The starting design was an 84-residue helical minibinder set against a thioesterase domain-containing protein.

Target sequence: MADSAPFSTERCSAAEIQAIVHAGVPIAGGWGVEVVEAAAGRAVVRLPFRPDLLRPGGTVSGPALMGLADVAMWAALLGVTGGRDESVTSTMTVNFLRPFAPGPVLAEARLLKRGKRMVFGEVLLRAESAEEVSAHVTTSWVVIAPGGG

Starting binder sequence: GKELLKELERAIKKGLGEEAVKIAIELFKKLLSVATKSEKYEIKSFIEWFEKKLKNGAYDSKDPKFKAVLEVGYELAKKIIARQ

Predicted structure:
Amino acid sequence: MADSAPFSTERCSAAEIQAIVHAGVPIAGGWGVEVVEAAAGRAVVRLPFRPDLLRPGGTVSGPALMGLADVAMWAALLGVTGGRDESVTSTMTVNFLRPFAPGPVLAEARLLKRGKRMVFGEVLLRAESAEEVSAHVTTSWVVIAPGGG
Amino acid sequence: GKELLKELERAIKKGLGEEAVKIAIELFKKLLSVATKSEKYEIKSFIEWFEKKLKNGAYDSKDPKFKAVLEVGYELAKKIIARQ
Repeated sequence: MADSAPFSTERCSAAEIQAIVHAGVPIAGGWGVEVVEAAAGRAVVRLPFRPDLLRPGGTVSGPALMGLADVAMWAALLGVTGGRDESVTSTMTVNFLRPFAPGPVLAEARLLKRGKRMVFGEVLLRAESAEEVSAHVTTSWVVIAPGGG
Repeated sequence: GKELLKELERAIKKGLGEEAVKIAIELFKKLLSVATKSEKYEIKSFIEWFEKKLKNGAYDSKDPKFKAVLEVGYELAKKIIARQ
């Protein structure tokens, strides 16, 4: 019955995680971020197109991409904690590899290590219309004990 | 809706920025009733952005951001209409 699953025995649907994200990070709700998948230490989130998130040159802005990456990481954490994660972002390193064509963006987060006090993960971002990864993120989060409220 | 979509395409191709914005607003308002929840969210953000353009009068058809918004908007409208 105990198995070798590395991250969680708890379940929370993508729709439930989306609701938690929108409530806990109102800007993600305002952007209409969708949680497409969130299980087994992995999450895929989608940022719908918004004109106000474009750079003057017509590509998707860095702040939008960084915000989406942060949300993707949290969705992955919520998926392995049954929706009860209270970790906070500690570090984020972003490599912008190529411009994002205007349109929706997909971010795929993967938890790489979940320790008692720290979680480390990576997020791959691409325009939905593209196959290539256009931004790569590594990020660490500090675990705050659940149930503190 | 198909007629407005064709008019929008023409206005975009001819660089008629003010006309394109006005057509886009009218088209998107009509499409709200048949849009999915996610699409309604996108449509509302387009309408808000275009309405600000009408107020400010900034219709540079060569501006890359202006062009990108019109092109993505056209493709969204086309997708919704084709599904009907």

Every structure and effect on binding described here is a computed estimate, and none was measured.

The binder lay with its third and fourth helices on a target surface made mostly of loops. On the third helix, Ser38 hydrogen-bonded to target Glu34, Tyr41 lay among target Trp31, Gly32, Pro48 and Arg50, and Glu42, Phe46 and Trp49 covered target Pro48, Phe49 and Pro51. On the fourth, Pro64 and Lys65 met target Gly57 and Leu54, while Ala68, Val69 and Val72 rested on a nonpolar patch formed by target Phe49, Pro51 and Pro102. Each step changed the best design so far, called the template, and was compared with it.

Carrying L16E and E42D, the binder in step 1 formed a weaker predicted interaction than the template. Binder Asp42 traded packing on target Pro48 for a salt bridge with Arg46 and a hydrogen bond to the Phe49 backbone. Binder position 16, in a loop, had no stable target contact before or after. These contacts did not explain the loss, and neither change was kept.

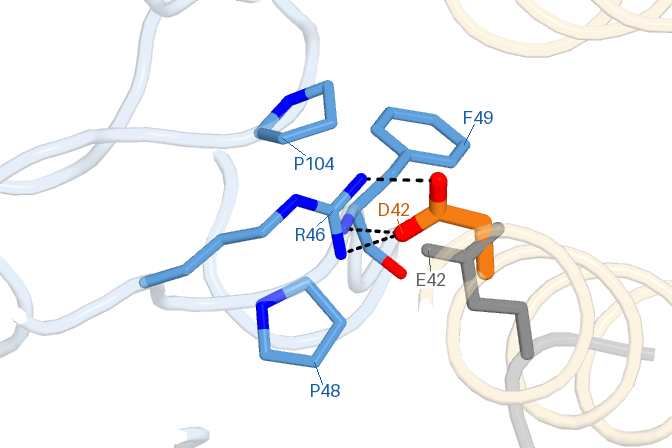
E42D beside target Arg46, Pro48 and Phe49, with the old side chain in gray, the new one in orange and target residues in blue. The close-ups each come from a single predicted structure, whose polar contacts are dashed; the discussion ignores those that don't recur across predictions.

Y41L, in step 2, had no appreciable effect on predicted binding. Binder Tyr41 had hydrogen-bonded to target Arg50 and the backbone of Gly30 and Trp31, whereas leucine only grazed that area. The tyrosine was apparently worth less than its contacts suggested. The template stayed as it was.

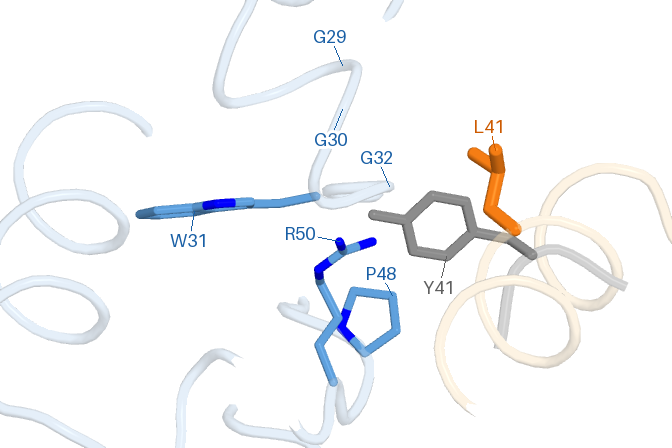
Y41L beside target Gly30, Trp31, Gly32 and Arg50.

Versus the template, the W49V and V69Y variant of step 3 was predicted to be by far the weaker binder, and it was dropped. Both original residues had rested on target Pro51, and the variant could not be placed reliably. Losing a broad ring against the proline, crowding it with tyrosine, or both, may have been responsible.

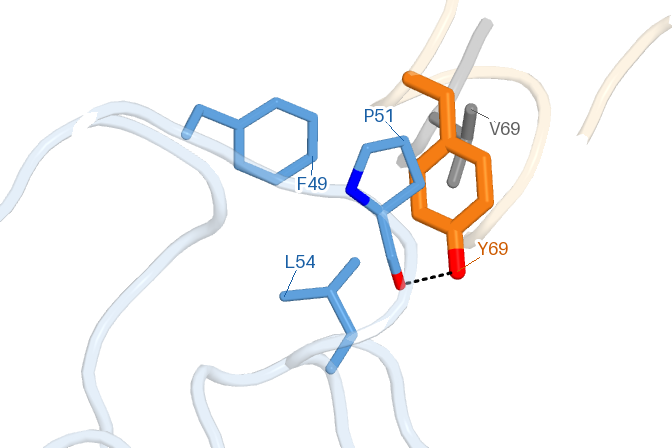
V69Y beside target Phe49, Pro51 and Leu54.

Step 4 combined Y41L with F46S, and the modelled hold on the target became tighter. Binder Leu41 touched the target only lightly, and Ser46 gave up most of the phenylalanine's contact with target Phe49 and Pro51. However, binder Val69 now reached target Phe49, and binder Val72 reached target Gly103. Since Y41L alone had been neutral, F46S probably made the difference, perhaps by letting the fourth helix settle closer. This variant became the template.

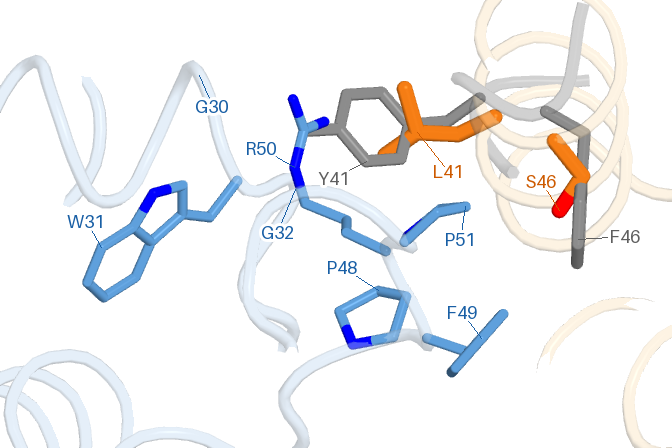
Y41L and F46S beside target Trp31, Phe49, Arg50 and Pro51.

Assessed for binding, the S45K and K65A variant of step 5 was computed to bind far less strongly than the template and was set aside. Binder Lys45 brought a positive charge against target Arg50, while Ala65 lost the lysine's packing on target Leu54 and Pro56. Binder Glu42 also lost its contact with target Pro48 and the salt bridge to Arg46 that it made in the template. Repulsion and lost packing could both have contributed.

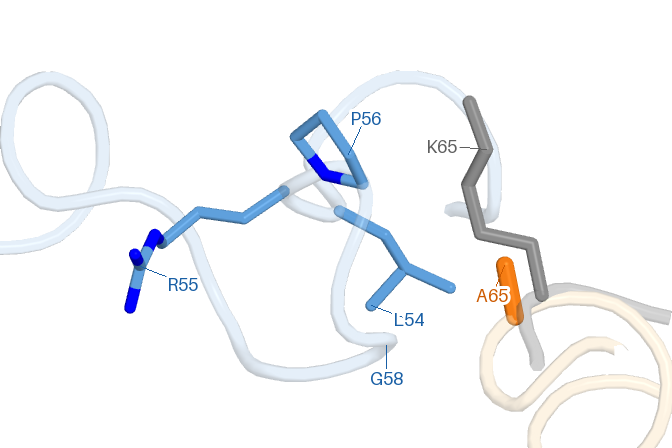
K65A beside target Leu54, Arg55 and Pro56.

With Y59D, the binder in step 6 roughly matched the template in predicted binding. Neither residue at this binder loop position made lasting contact with the target, which fitted the result. The change was not carried forward.

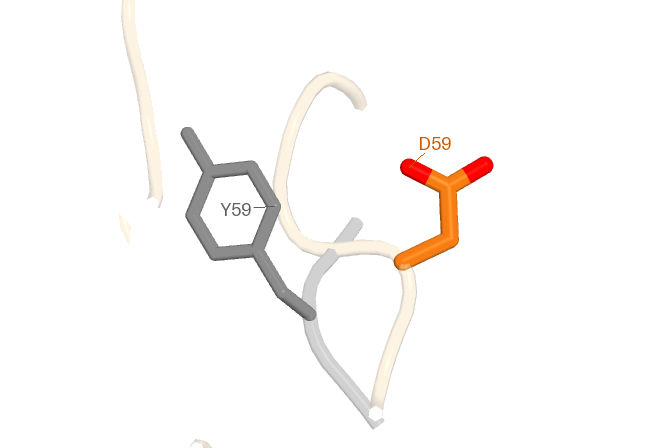
Y59D, with no target residue near enough to be drawn.

L41H and V72L, in step 7, greatly weakened predicted binding and were discarded. Binder His41 lay against target Gly32, and binder Leu72 kept target Phe49 and Pro102 but lost Gly103. Binder Lys65 also came off target Pro56. The longer leucine may have fitted the patch poorly, though the histidine's share could not be separated.

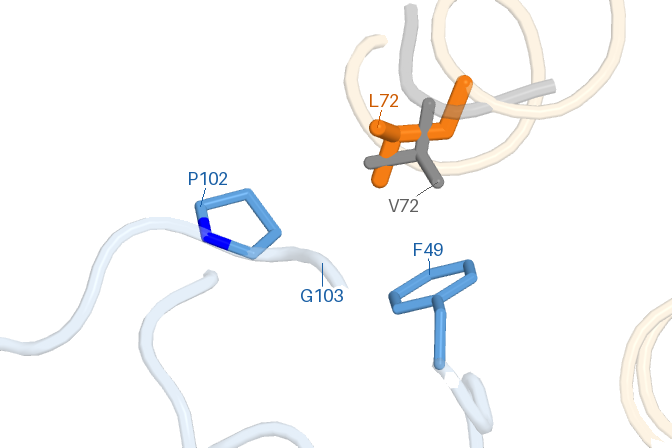
V72L beside target Phe49, Pro102 and Gly103.

Against the template, the D63N and V72I variant of step 8 was expected to be much the weaker binder, and it was not kept. Binder loop residue 63 only brushed target Pro56 in either form. Like leucine before it, binder Ile72 lost target Gly103, although binder Lys65 gained a hydrogen bond to the target Leu54 backbone. Steps 7 and 8 together suggested, without isolating it, that valine's size suited this spot.

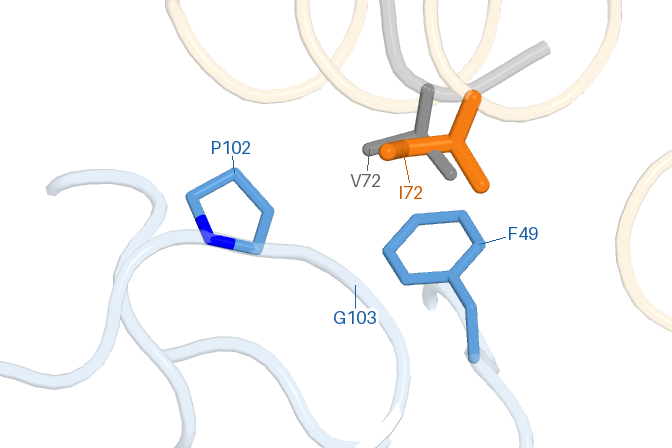
V72I beside target Phe49, Pro102 and Gly103.

The changes in step 9 were E42L and P64T, and the predicted hold was far looser. In the template, binder Glu42 paired with target Arg46 and lay on Pro48 and Phe49, while binder Pro64 sat on target Gly57. The variant had no dependable bound arrangement and was dropped. Leucine cannot form a salt bridge, which offered one explanation, but replacing the rigid proline may also have mattered.

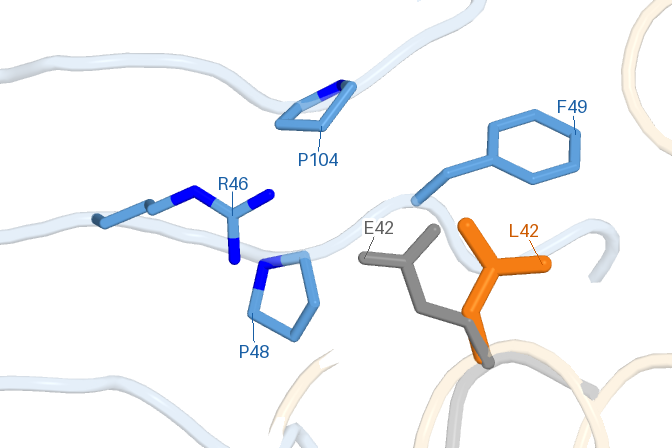
E42L beside target Arg46, Pro48 and Phe49.

When the E42R variant was assessed in step 10, it was predicted to bind far less strongly than the template, which was retained. No trustworthy placement emerged, so the new contacts were unknown. The likely cause was charge reversal, with a binder arginine replacing the acidic partner of target Arg46.

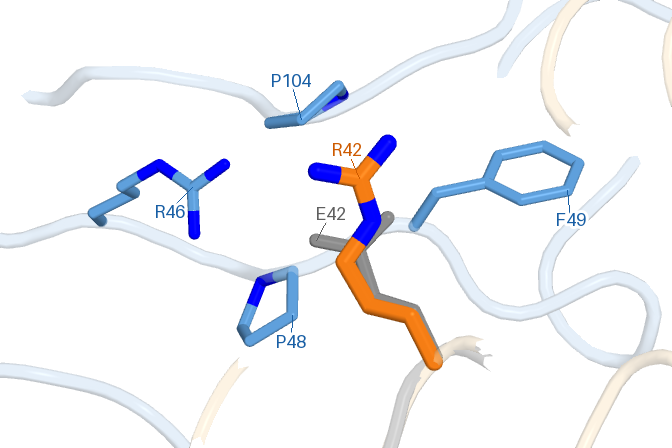
E42R laid onto the template's pose, beside target Arg46, Pro48 and Phe49.

Carrying S45L and W49L, the binder in step 11 formed a far weaker modelled interaction than the template and was set aside. Binder Ser45 had skimmed target Phe49, Arg50 and Pro51, and binder Trp49 had covered that proline. The variant's position on the target was uncertain, leaving added bulk at 45 and the missing ring at 49 both plausible causes.

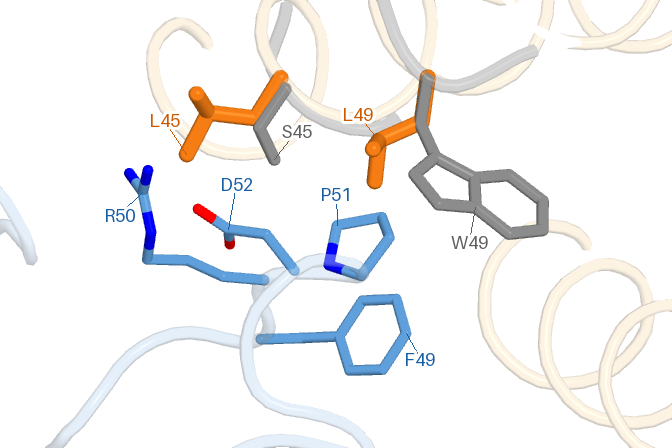
S45L and W49L laid onto the template's pose, beside target Phe49, Arg50 and Pro51.

E42D alone, in step 12, improved predicted binding and entered the template. Binder Asp42 kept the salt bridge with target Arg46 and added a hydrogen bond to the Phe49 backbone. Binder Ser38 now lay against target Arg46 and hydrogen-bonded to it through its own backbone instead of its side chain. Binder Leu41 reached target Glu34, while binder Lys65 left target Pro56. The shorter acid probably drew the third helix closer. This cast suspicion on L16E in step 1, although the template had differed then.

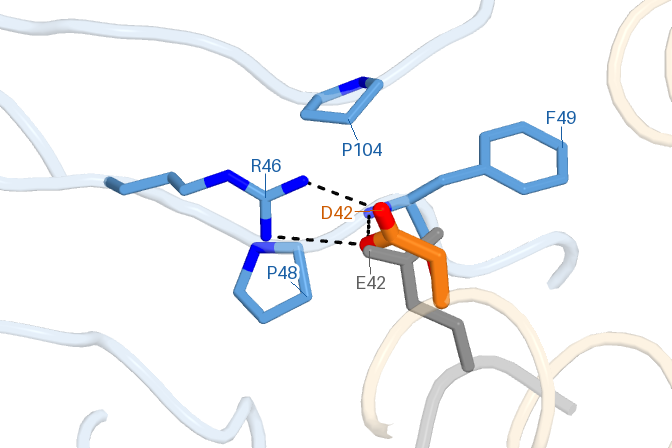
E42D beside target Arg46, Pro48, Phe49 and Pro104.

Versus the template, the K37P variant of step 13 was predicted to be about an equally good binder and was not adopted. Both binder residues made only glancing contact with target Glu34. Proline often disrupts helices, but this position on the third helix seemed to tolerate it.

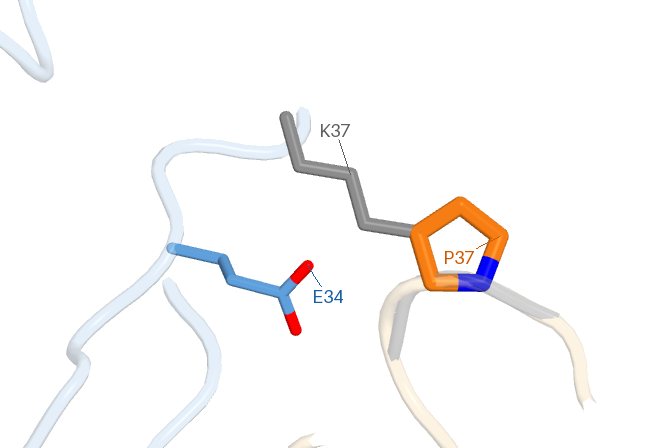
K37P beside target Glu34.

Step 14 brought W49F and A68L, and the computed hold was looser, so the template stood. Binder Phe49 still covered target Pro51, but binder Leu68 lay on target Gly58 where alanine had met Pro102. Binder Pro64 lost target Gly57, and binder Asp42 came near the like charge of target Glu128. Leucine may have displaced the fourth helix, though the smaller ring at 49 could also have carried a cost.

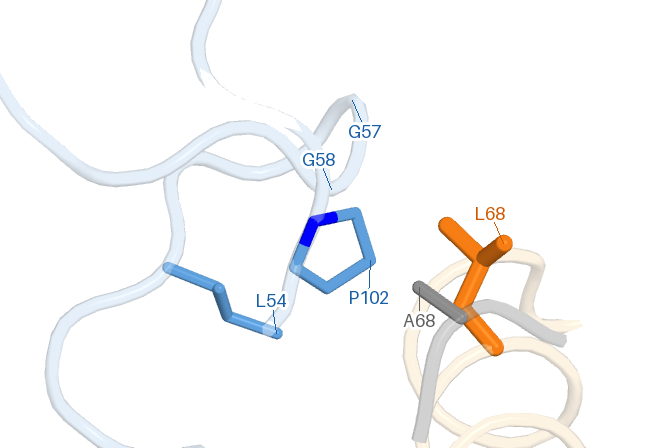
A68L beside target Leu54, Gly57, Gly58 and Pro102.

Assessed in step 15, the S45K and K65M variant was predicted to bind far less strongly than the template and was discarded. By then, binder Ser45 and Lys65 hydrogen-bonded to the backbone of target Phe49 and Pro51 respectively, and these bonds were lost. Binder Met65 lay on target Leu54 and Pro56, while binder Lys45 again pressed against target Arg50. That repulsion was a suspect shared with step 5, but both variants also lacked the binder's Lys65.

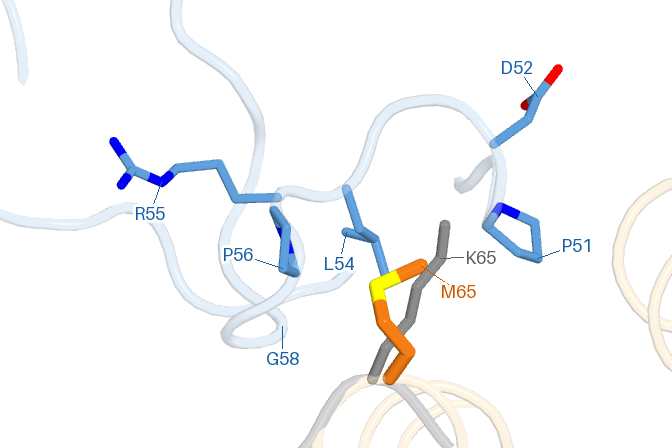
K65M beside target Pro51, Leu54 and Pro56.

With F28L and A58E, the binder in step 16 formed a stronger predicted interaction than the template and replaced it. Neither binder position, 28 in the second helix or 58 in a loop, had a stable target contact before or after. The only new feature at the interface was binder Asp42 approaching target Glu128, a like charge, so the contacts did not explain the gain.

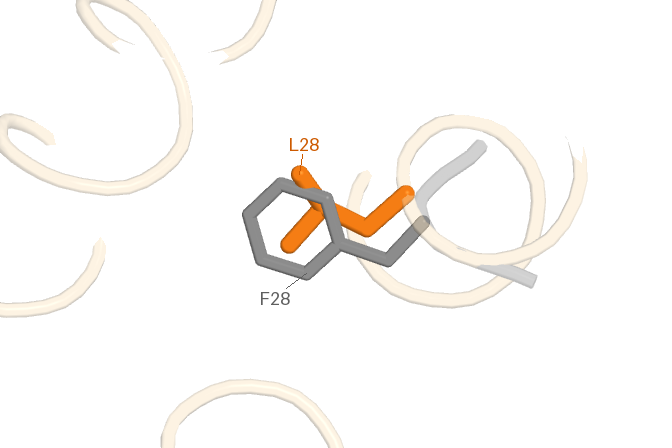
F28L, with no target residue near enough to be drawn.

A68L and V69M, in step 17, sharply weakened predicted binding and were not kept. The larger binder residues retained the same target partners, Gly58 and Pro102 for position 68 and Phe49 and Pro51 for 69. As in step 14, however, binder Pro64 came away from target Gly57, suggesting that extra bulk propped the fourth helix off the surface.

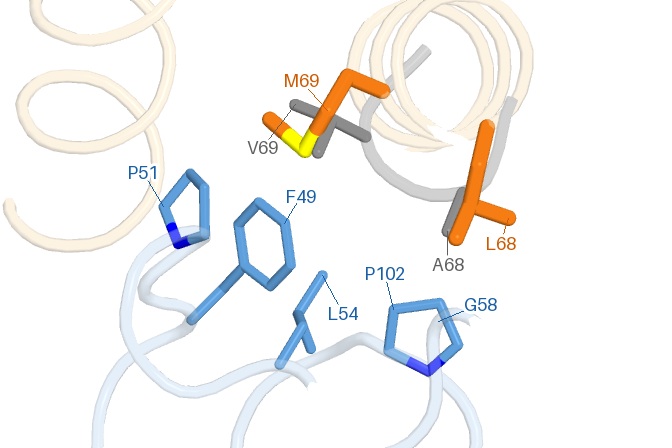
A68L and V69M beside target Phe49, Pro51, Gly58 and Pro102.

The best design was that of step 16, which carried F28L, Y41L, E42D, F46S and A58E and was predicted to bind far better than the starting design.

Final binder sequence: GKELLKELERAIKKGLGEEAVKIAIELLKKLLSVATKSEKLDIKSSIEWFEKKLKNGEYDSKDPKFKAVLEVGYELAKKIIARQ

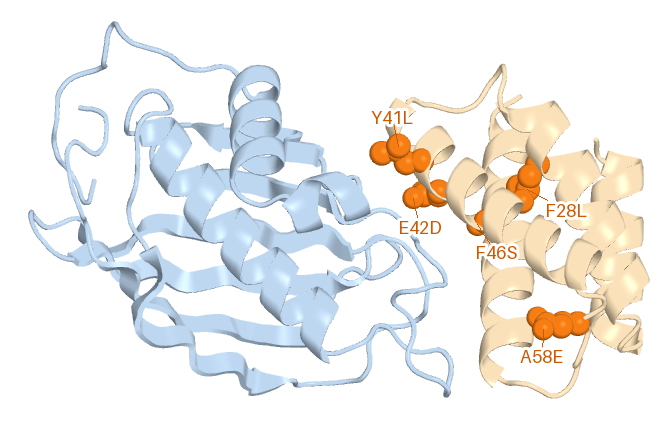
The final complex, with the target in pale blue, the binder in pale orange and side chains that differ from the start as orange spheres.

The predictions most clearly favored an acid at binder position 42, preferably aspartate, to pair with target Arg46 and hydrogen-bond to the Phe49 backbone. They also favored serine at binder positions 45 and 46, tryptophan at 49 over target Pro51, and lysine at 65 along target Leu54. The compact binder residues Pro64, Ala68, Val69 and Val72 suited the target surface around Gly57, Phe49, Pro51 and Pro102. Apart from position 42, these preferences came from paired changes and were less certain. Binder position 41 did not need its tyrosine, and 37 and 59 tolerated the changes tried.

The clearest thing to avoid was a positive charge facing target Arg46. The predictions also disfavored variants that put lysine beside target Arg50, shrank the binder's Trp49 or enlarged binder positions 68, 69 or 72. Overall, they favored small side chains and matched charges that appeared to let both helices lie close to the target's loops.